# Antibody loops against a DUF2513 protein

The target, a DUF2513 domain-containing protein from Holdemanella: MKLNQDLVRLLLSAVEASPEPVNLASLDFEGFTRLEIDSHCEELFDRGFIKGEVNKYIGSTDYIAFCLTPEGSAFLESLTTKKLRFLKKLINPILHFVRDVLVQHFANKF

The starting antibody Fv: VH: DVHLQESGPGLVKPSQSLSLTCYVTGYSITNFAELTWIRQFPGNKLEWMGYINYRGRTLYNPSLKNRISITRDTSKNQFFLKLNSVTAEDTASYYCAATINKRYQRTDYWGQGTTLTVSS VL: QIVLTQSPAIMSASPGEKVTLTCSASSTINKYLLYWYQQKPGSSPKLWIYSTSNLASGVPARFSGSGSGTSYSLTISSLEAEDGASYFCHQDYSNPTTFGGGTKLEIK

The target site comprises an acidic helical patch (E42, E43, D46), a strand running from K51 to Y57, and a less polar surface formed by P21, F66, C67 and P70. Antibody residues are marked heavy or light, and unmarked residues belong to the target. Numbering is sequential along each chain. All structures here are modeled, so every effect on binding is a prediction rather than a measurement.

## The acidic helix and the CDR3 loops

Heavy R57 forms salt bridges with E43 and D46, light D92 pairs with K51, and light S94 rests on P70. What follows from heavy R57L, light D92Y and light S94L?

Computed binding goes down sharply, and the candidate has no reliable pose. Removing charge pairs on both chains is a plausible cause.

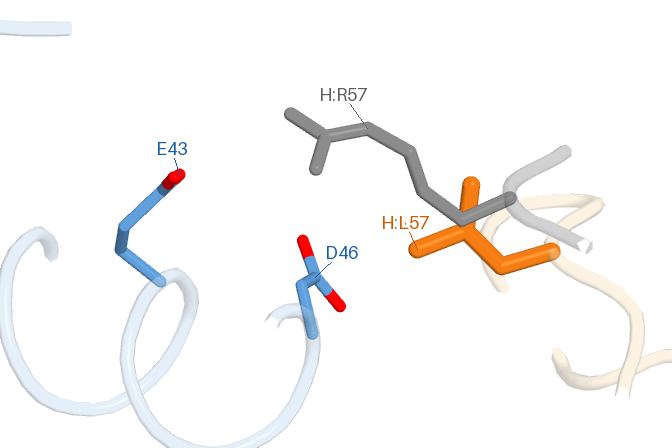
Heavy R57L beside E43 and D46, with the old side chain gray, the new one orange and target residues blue. Throughout, dashed lines are the polar contacts of just the one model drawn; the text follows the consensus of the predictions, so the two can differ.

Heavy Y104 touches I64 and hydrogen-bonds to E53 through its backbone. How does heavy Y104W fare with light S94N, at the P70 contact?

Again computed binding goes far down. The model cannot settle on a placement, leaving the cause unclear.

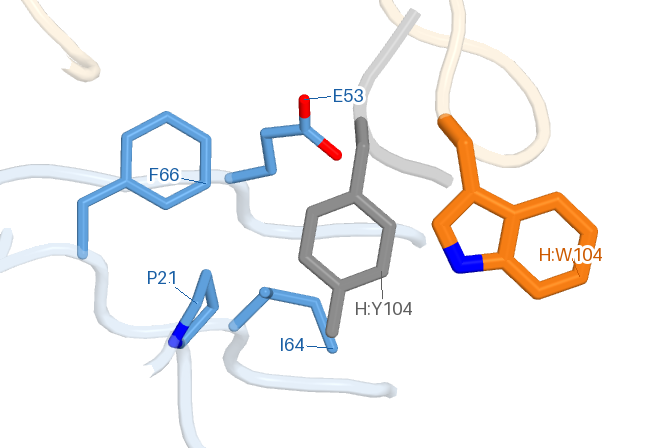
Heavy Y104W, overlaid on the earlier pose, with P21, E53, I64 and F66.

What about heavy N53R and heavy N101H, replacing asparagines that respectively hydrogen-bond to D46 and lie against E53?

Computed binding goes up greatly, making this the running best. Heavy R53 forms a salt bridge with D46, heavy H101 stays against E53, and heavy R57 now meets the like-charged R47. Extra positive charge probably suits the acidic patch, though neither change is tested alone.

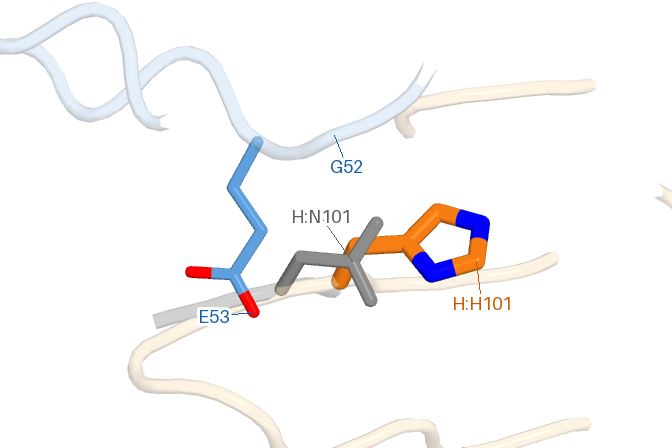
Heavy N101H beside G52 and E53.

## The strand around E53

Heavy R103 and heavy Y104 both bond to E53 through their backbones, and the tyrosine covers P21, I64 and F66. What happens with heavy R103P, heavy Y104F and, at the K51 salt bridge, light D92L?

Computed binding goes down. The proline contacts N55 and Y57, the phenylalanine finds no lasting partner, and the leucine keeps only a backbone bond to K51. The lost E53 bonds and charge pair may be responsible; proline has no backbone NH to donate.

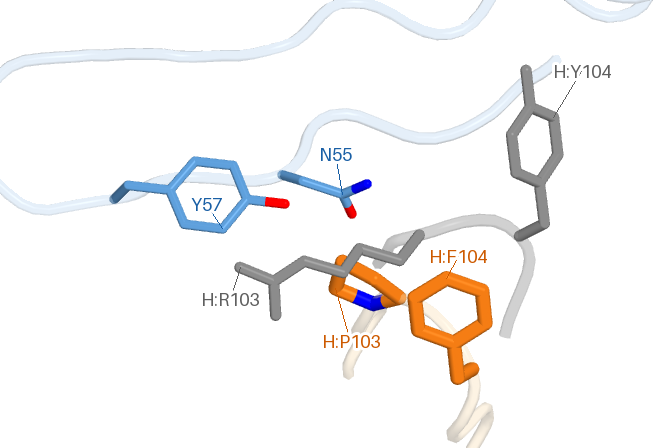
Heavy Y104F and heavy R103P near N55 and Y57, with the old binder overlaid on the new pose.

Suppose heavy Y104Q and light D92L alter those same tyrosine and aspartate contacts, joined by light S94T at P70 and light N95L, where the asparagine grazes E71. What results?

Computed binding goes down steeply, with no dependable pose. Losing the K51 salt bridge is again a suspect, but only one of several.

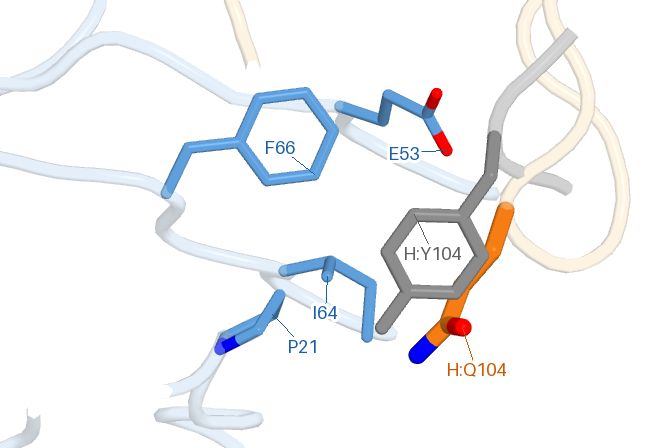
Heavy Y104Q among P21, E53, I64 and F66.

Heavy K102 skims E53 and N55, while heavy Q105 just reaches E53. What do heavy K102S and heavy Q105S do?

Computed binding holds about level, so the running best stays. Heavy S105 gains a backbone bond to E53 and heavy R53 meets F45, while heavy R57 stops leaning on R47. These shifts apparently matter little or cancel.

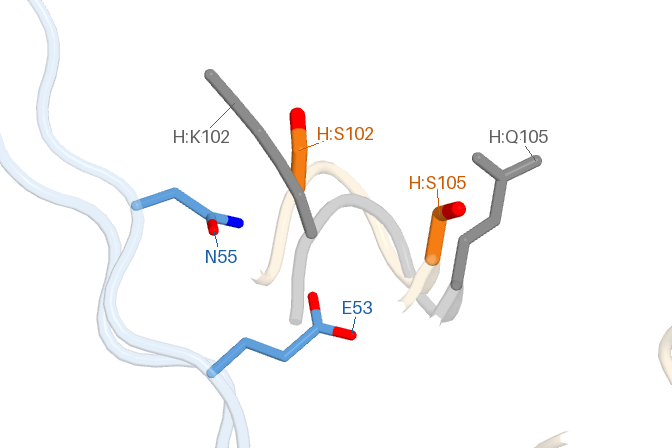
Heavy K102S and heavy Q105S near E53 and N55.

Around E53, heavy H101 makes contact, heavy R103 offers a backbone bond and heavy Q105 brushes past. Where do heavy H101R, heavy R103F and heavy Q105K lead?

Computed binding goes up, and all three enter the running best. Heavy R101 and heavy F103 retain the earlier contacts, while heavy K105 adds a backbone bond to E53. The serine candidate shows that bond and the same shifts at F45 and R47, so the contacts do not explain the gain.

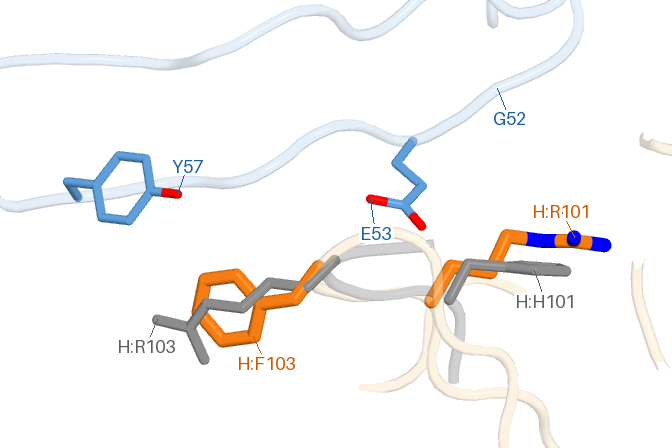
Heavy R103F and heavy H101R with G52, E53 and Y57.

## CDR-H2 and the surface around P70

Heavy R55 pairs with E42 and D46, heavy Y104 covers P21, I64 and F66, light N30 touches C67, and light S94 touches P70. How do heavy R55K, heavy Y104R, light N30S and light S94M perform?

They send computed binding far down. Both light contacts persist, but heavy R104 retains only the backbone bond to E53, and heavy K55 touches D46 without either salt bridge. Although heavy R57 picks up a bridge to D46, lysine may poorly replace arginine's longer, forked side chain.

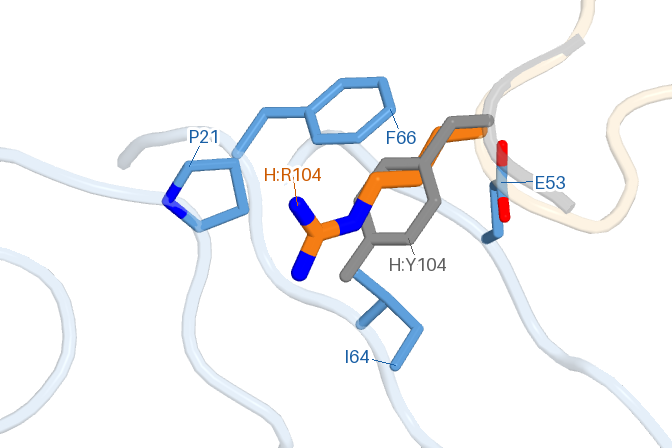
Heavy Y104R among P21, E53, I64 and F66.

What if heavy R55T replaces that same arginine, alongside heavy R101Y at the E53 contact, light N30D at C67, and light Y93V, whose ring lies on C67 and P70?

Computed binding goes down by a wide margin, and no trustworthy pose emerges. Losing positive charge and an aromatic contact could both contribute.

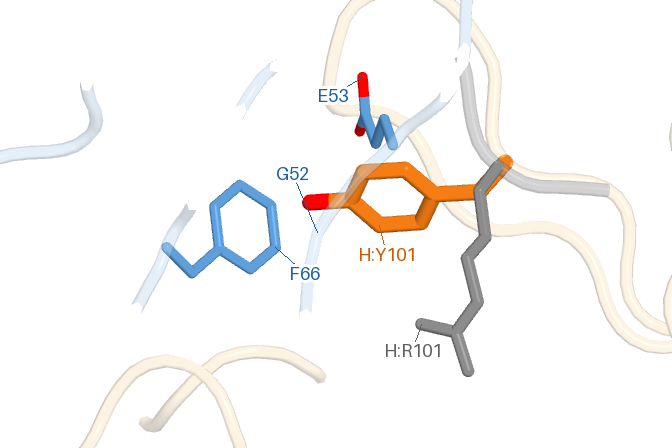
Heavy R101Y, overlaid on the earlier pose, with G52, E53 and F66.

Heavy Y54 hydrogen-bonds to E42 and leans on K56, while the heavy F103 backbone bonds to E53. What comes of heavy Y54R with heavy F103W?

This pair takes computed binding down. The tryptophan keeps the backbone bond, but heavy R54 only grazes V54 and K56. Nearby, the D46 salt bridge of heavy R53 passes to heavy R57. The tyrosine's lost hold on E42 is a possible cause.

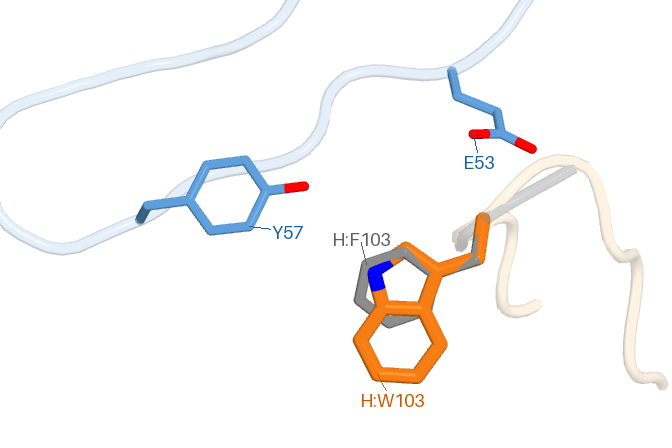
Heavy F103W beside E53 and Y57.

How does a candidate fare with heavy K102Y, where the lysine skims E53 and N55, light D92I at the K51 salt bridge, and light S94H at P70?

Its computed binding goes down heavily, and its placement is uncertain. As with the other replacements of light D92, K51 loses an acidic partner, which probably matters.

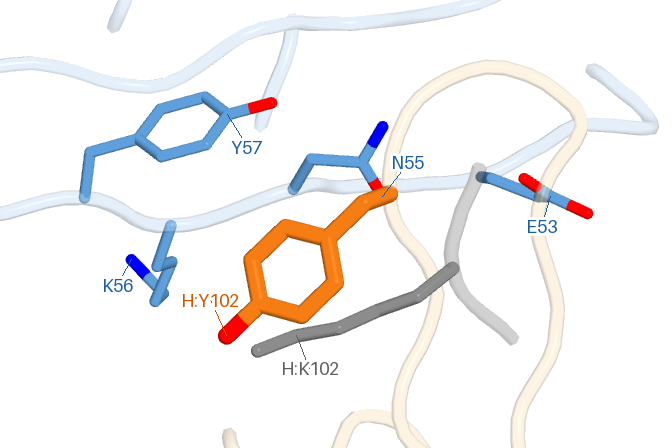
Heavy K102Y near E53, N55, K56 and Y57.

Heavy Y54 holds E42 and K56, heavy R57 pairs with E43 beside D46 and R47, and heavy R101 touches E53. What is the effect of heavy Y54H, heavy R57W and heavy R101G?

Computed binding goes far down, with no credible pose to inspect. Removing two arginines likely weakens the match to this acidic surface.

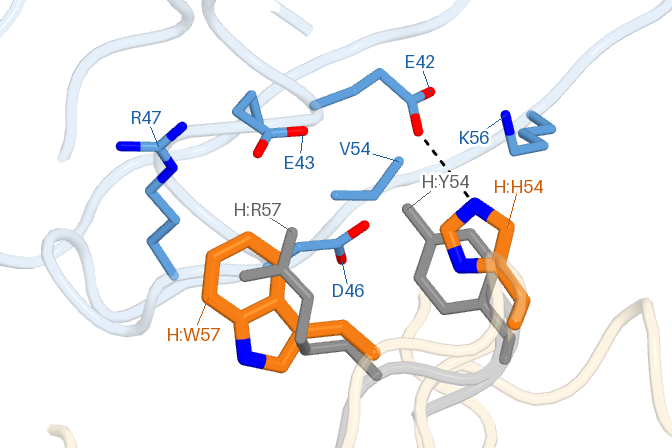
Heavy R57W and heavy Y54H with E42, E43, D46, R47, V54 and K56.

Consider heavy R55F at the E42 and D46 salt bridges, heavy F103H at the E53 backbone bond, and light S94A at P70. Which way does the prediction move?

Computed binding goes down. The histidine and alanine preserve their contacts, and heavy F55 lies against E42, D46 and V54, with a backbone bond to D46. Heavy Y54 loses its E42 bond, and heavy R53 its D46 bridge. A neutral ring seems a poor substitute for arginine among these acids.

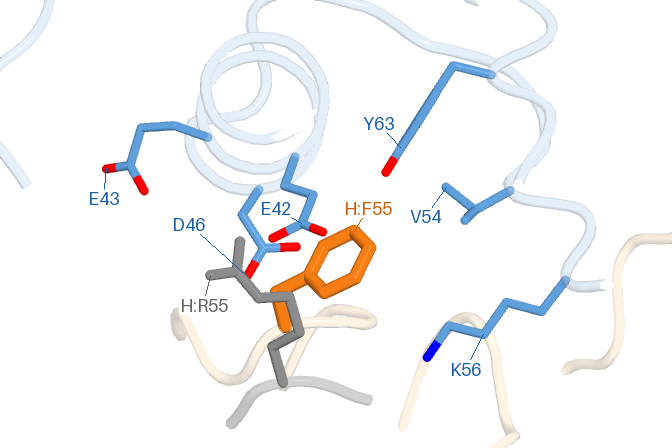
Heavy R55F with E42, E43, D46, V54, K56 and Y63.

## The surfaces around R47 and F66

Heavy L59 has no stable target contact, whereas heavy Y104 covers P21, I64 and F66. What happens with heavy L59Y and heavy Y104G, plus light N30S at C67 and light S94A at P70?

Computed binding goes up, and this candidate becomes the running best. Heavy Y59 rests on R47 and hydrogen-bonds to the backbones of D46 and R47. Heavy G104 keeps the backbone bond to E53, and both light contacts survive. Elsewhere, heavy Y51 bonds to K51 and heavy R55 to the E42 backbone, while heavy R53 leaves D46. The new tyrosine plausibly offsets the lost ring, though no change is isolated.

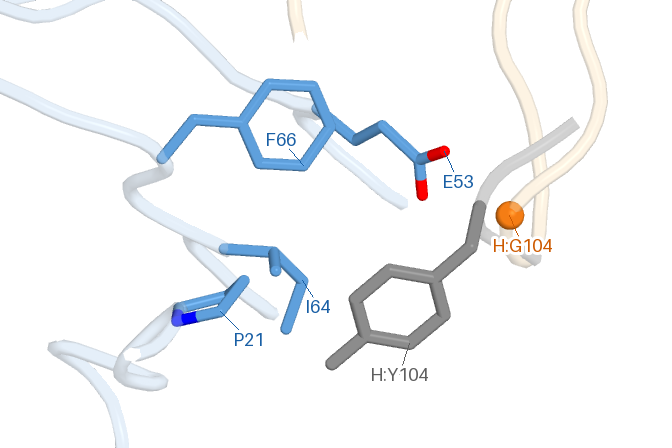
Heavy Y104G among P21, E53, I64 and F66.

Heavy R53 now sits near K51, and heavy R101 skims the strand. Heavy F103 touches N55 and Y57, with backbone bonds to E53 and N55, and light L33 contacts K51 and F66. What do heavy R53K, heavy R101K, heavy F103Y and light L33Y bring?

Computed binding goes down sharply. Heavy K53 bonds to the F45 backbone, and light Y33 adds C67 and a bond to the G52 backbone. However, heavy Y103 loses N55 and Y57, heavy K101 approaches the like-charged K51, and the bonds from heavy Y51 to K51 and light Y32 to E20 vanish. These costs probably outweigh the additions.

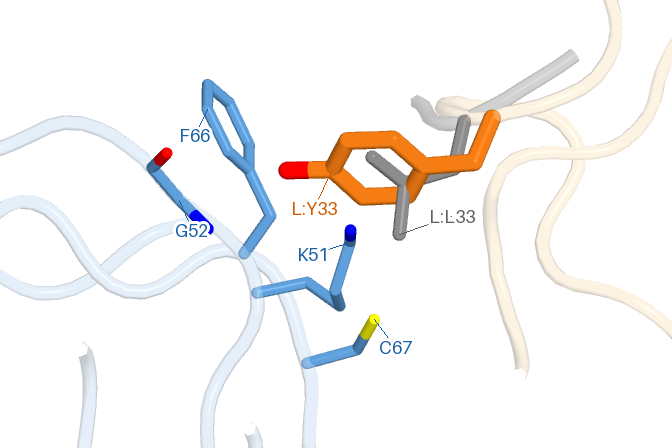
Light L33Y with K51, G52, F66 and C67.

## The whole interface

The best design overall carries heavy N53R, L59Y, N101R, R103F, Y104G and Q105K, with light N30S and S94A. Its computed binding is far above the start's.

Its sequence: VH: DVHLQESGPGLVKPSQSLSLTCYVTGYSITNFAELTWIRQFPGNKLEWMGYIRYRGRTYYNPSLKNRISITRDTSKNQFFLKLNSVTAEDTASYYCAATIRKFGKRTDYWGQGTTLTVSS VL: QIVLTQSPAIMSASPGEKVTLTCSASSTISKYLLYWYQQKPGSSPKLWIYSTSNLASGVPARFSGSGSGTSYSLTISSLEAEDGASYFCHQDYANPTTFGGGTKLEIK

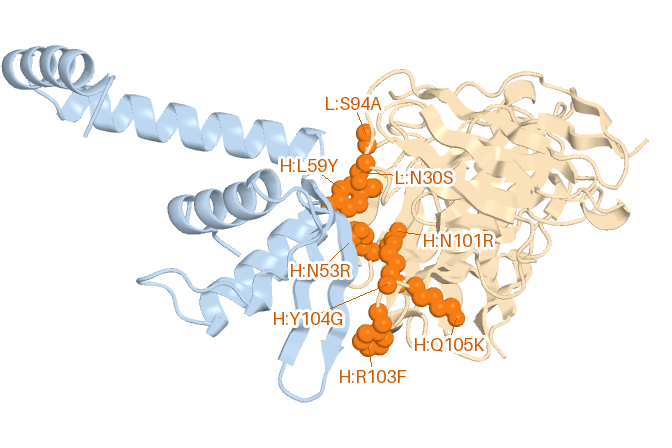
The final complex, with the target pale blue, the binder pale orange and side chains that differ from the start as orange spheres.

At the acidic helix, the predictions favor heavy R55 and heavy R57 for salt bridges, flanked by the hydrogen-bonding rings of heavy Y54 and heavy Y59. Along the strand, they favor backbone bonds from heavy F103 and heavy G104 to E53, with the phenylalanine against N55 and Y57; heavy position 104 needs no ring in this setting. K51 is best met by acidic light D92 and the hydroxyl of heavy Y51. Aromatic or aliphatic side chains at light Y32, light L33 and light Y93 cover P21, F66, C67 and P70.

Computed binding goes down in every candidate that replaces heavy Y54, heavy R55, heavy R57 or light D92, or puts anything larger than serine at light position 94. Those changes look best avoided, although each appears only in combination with others.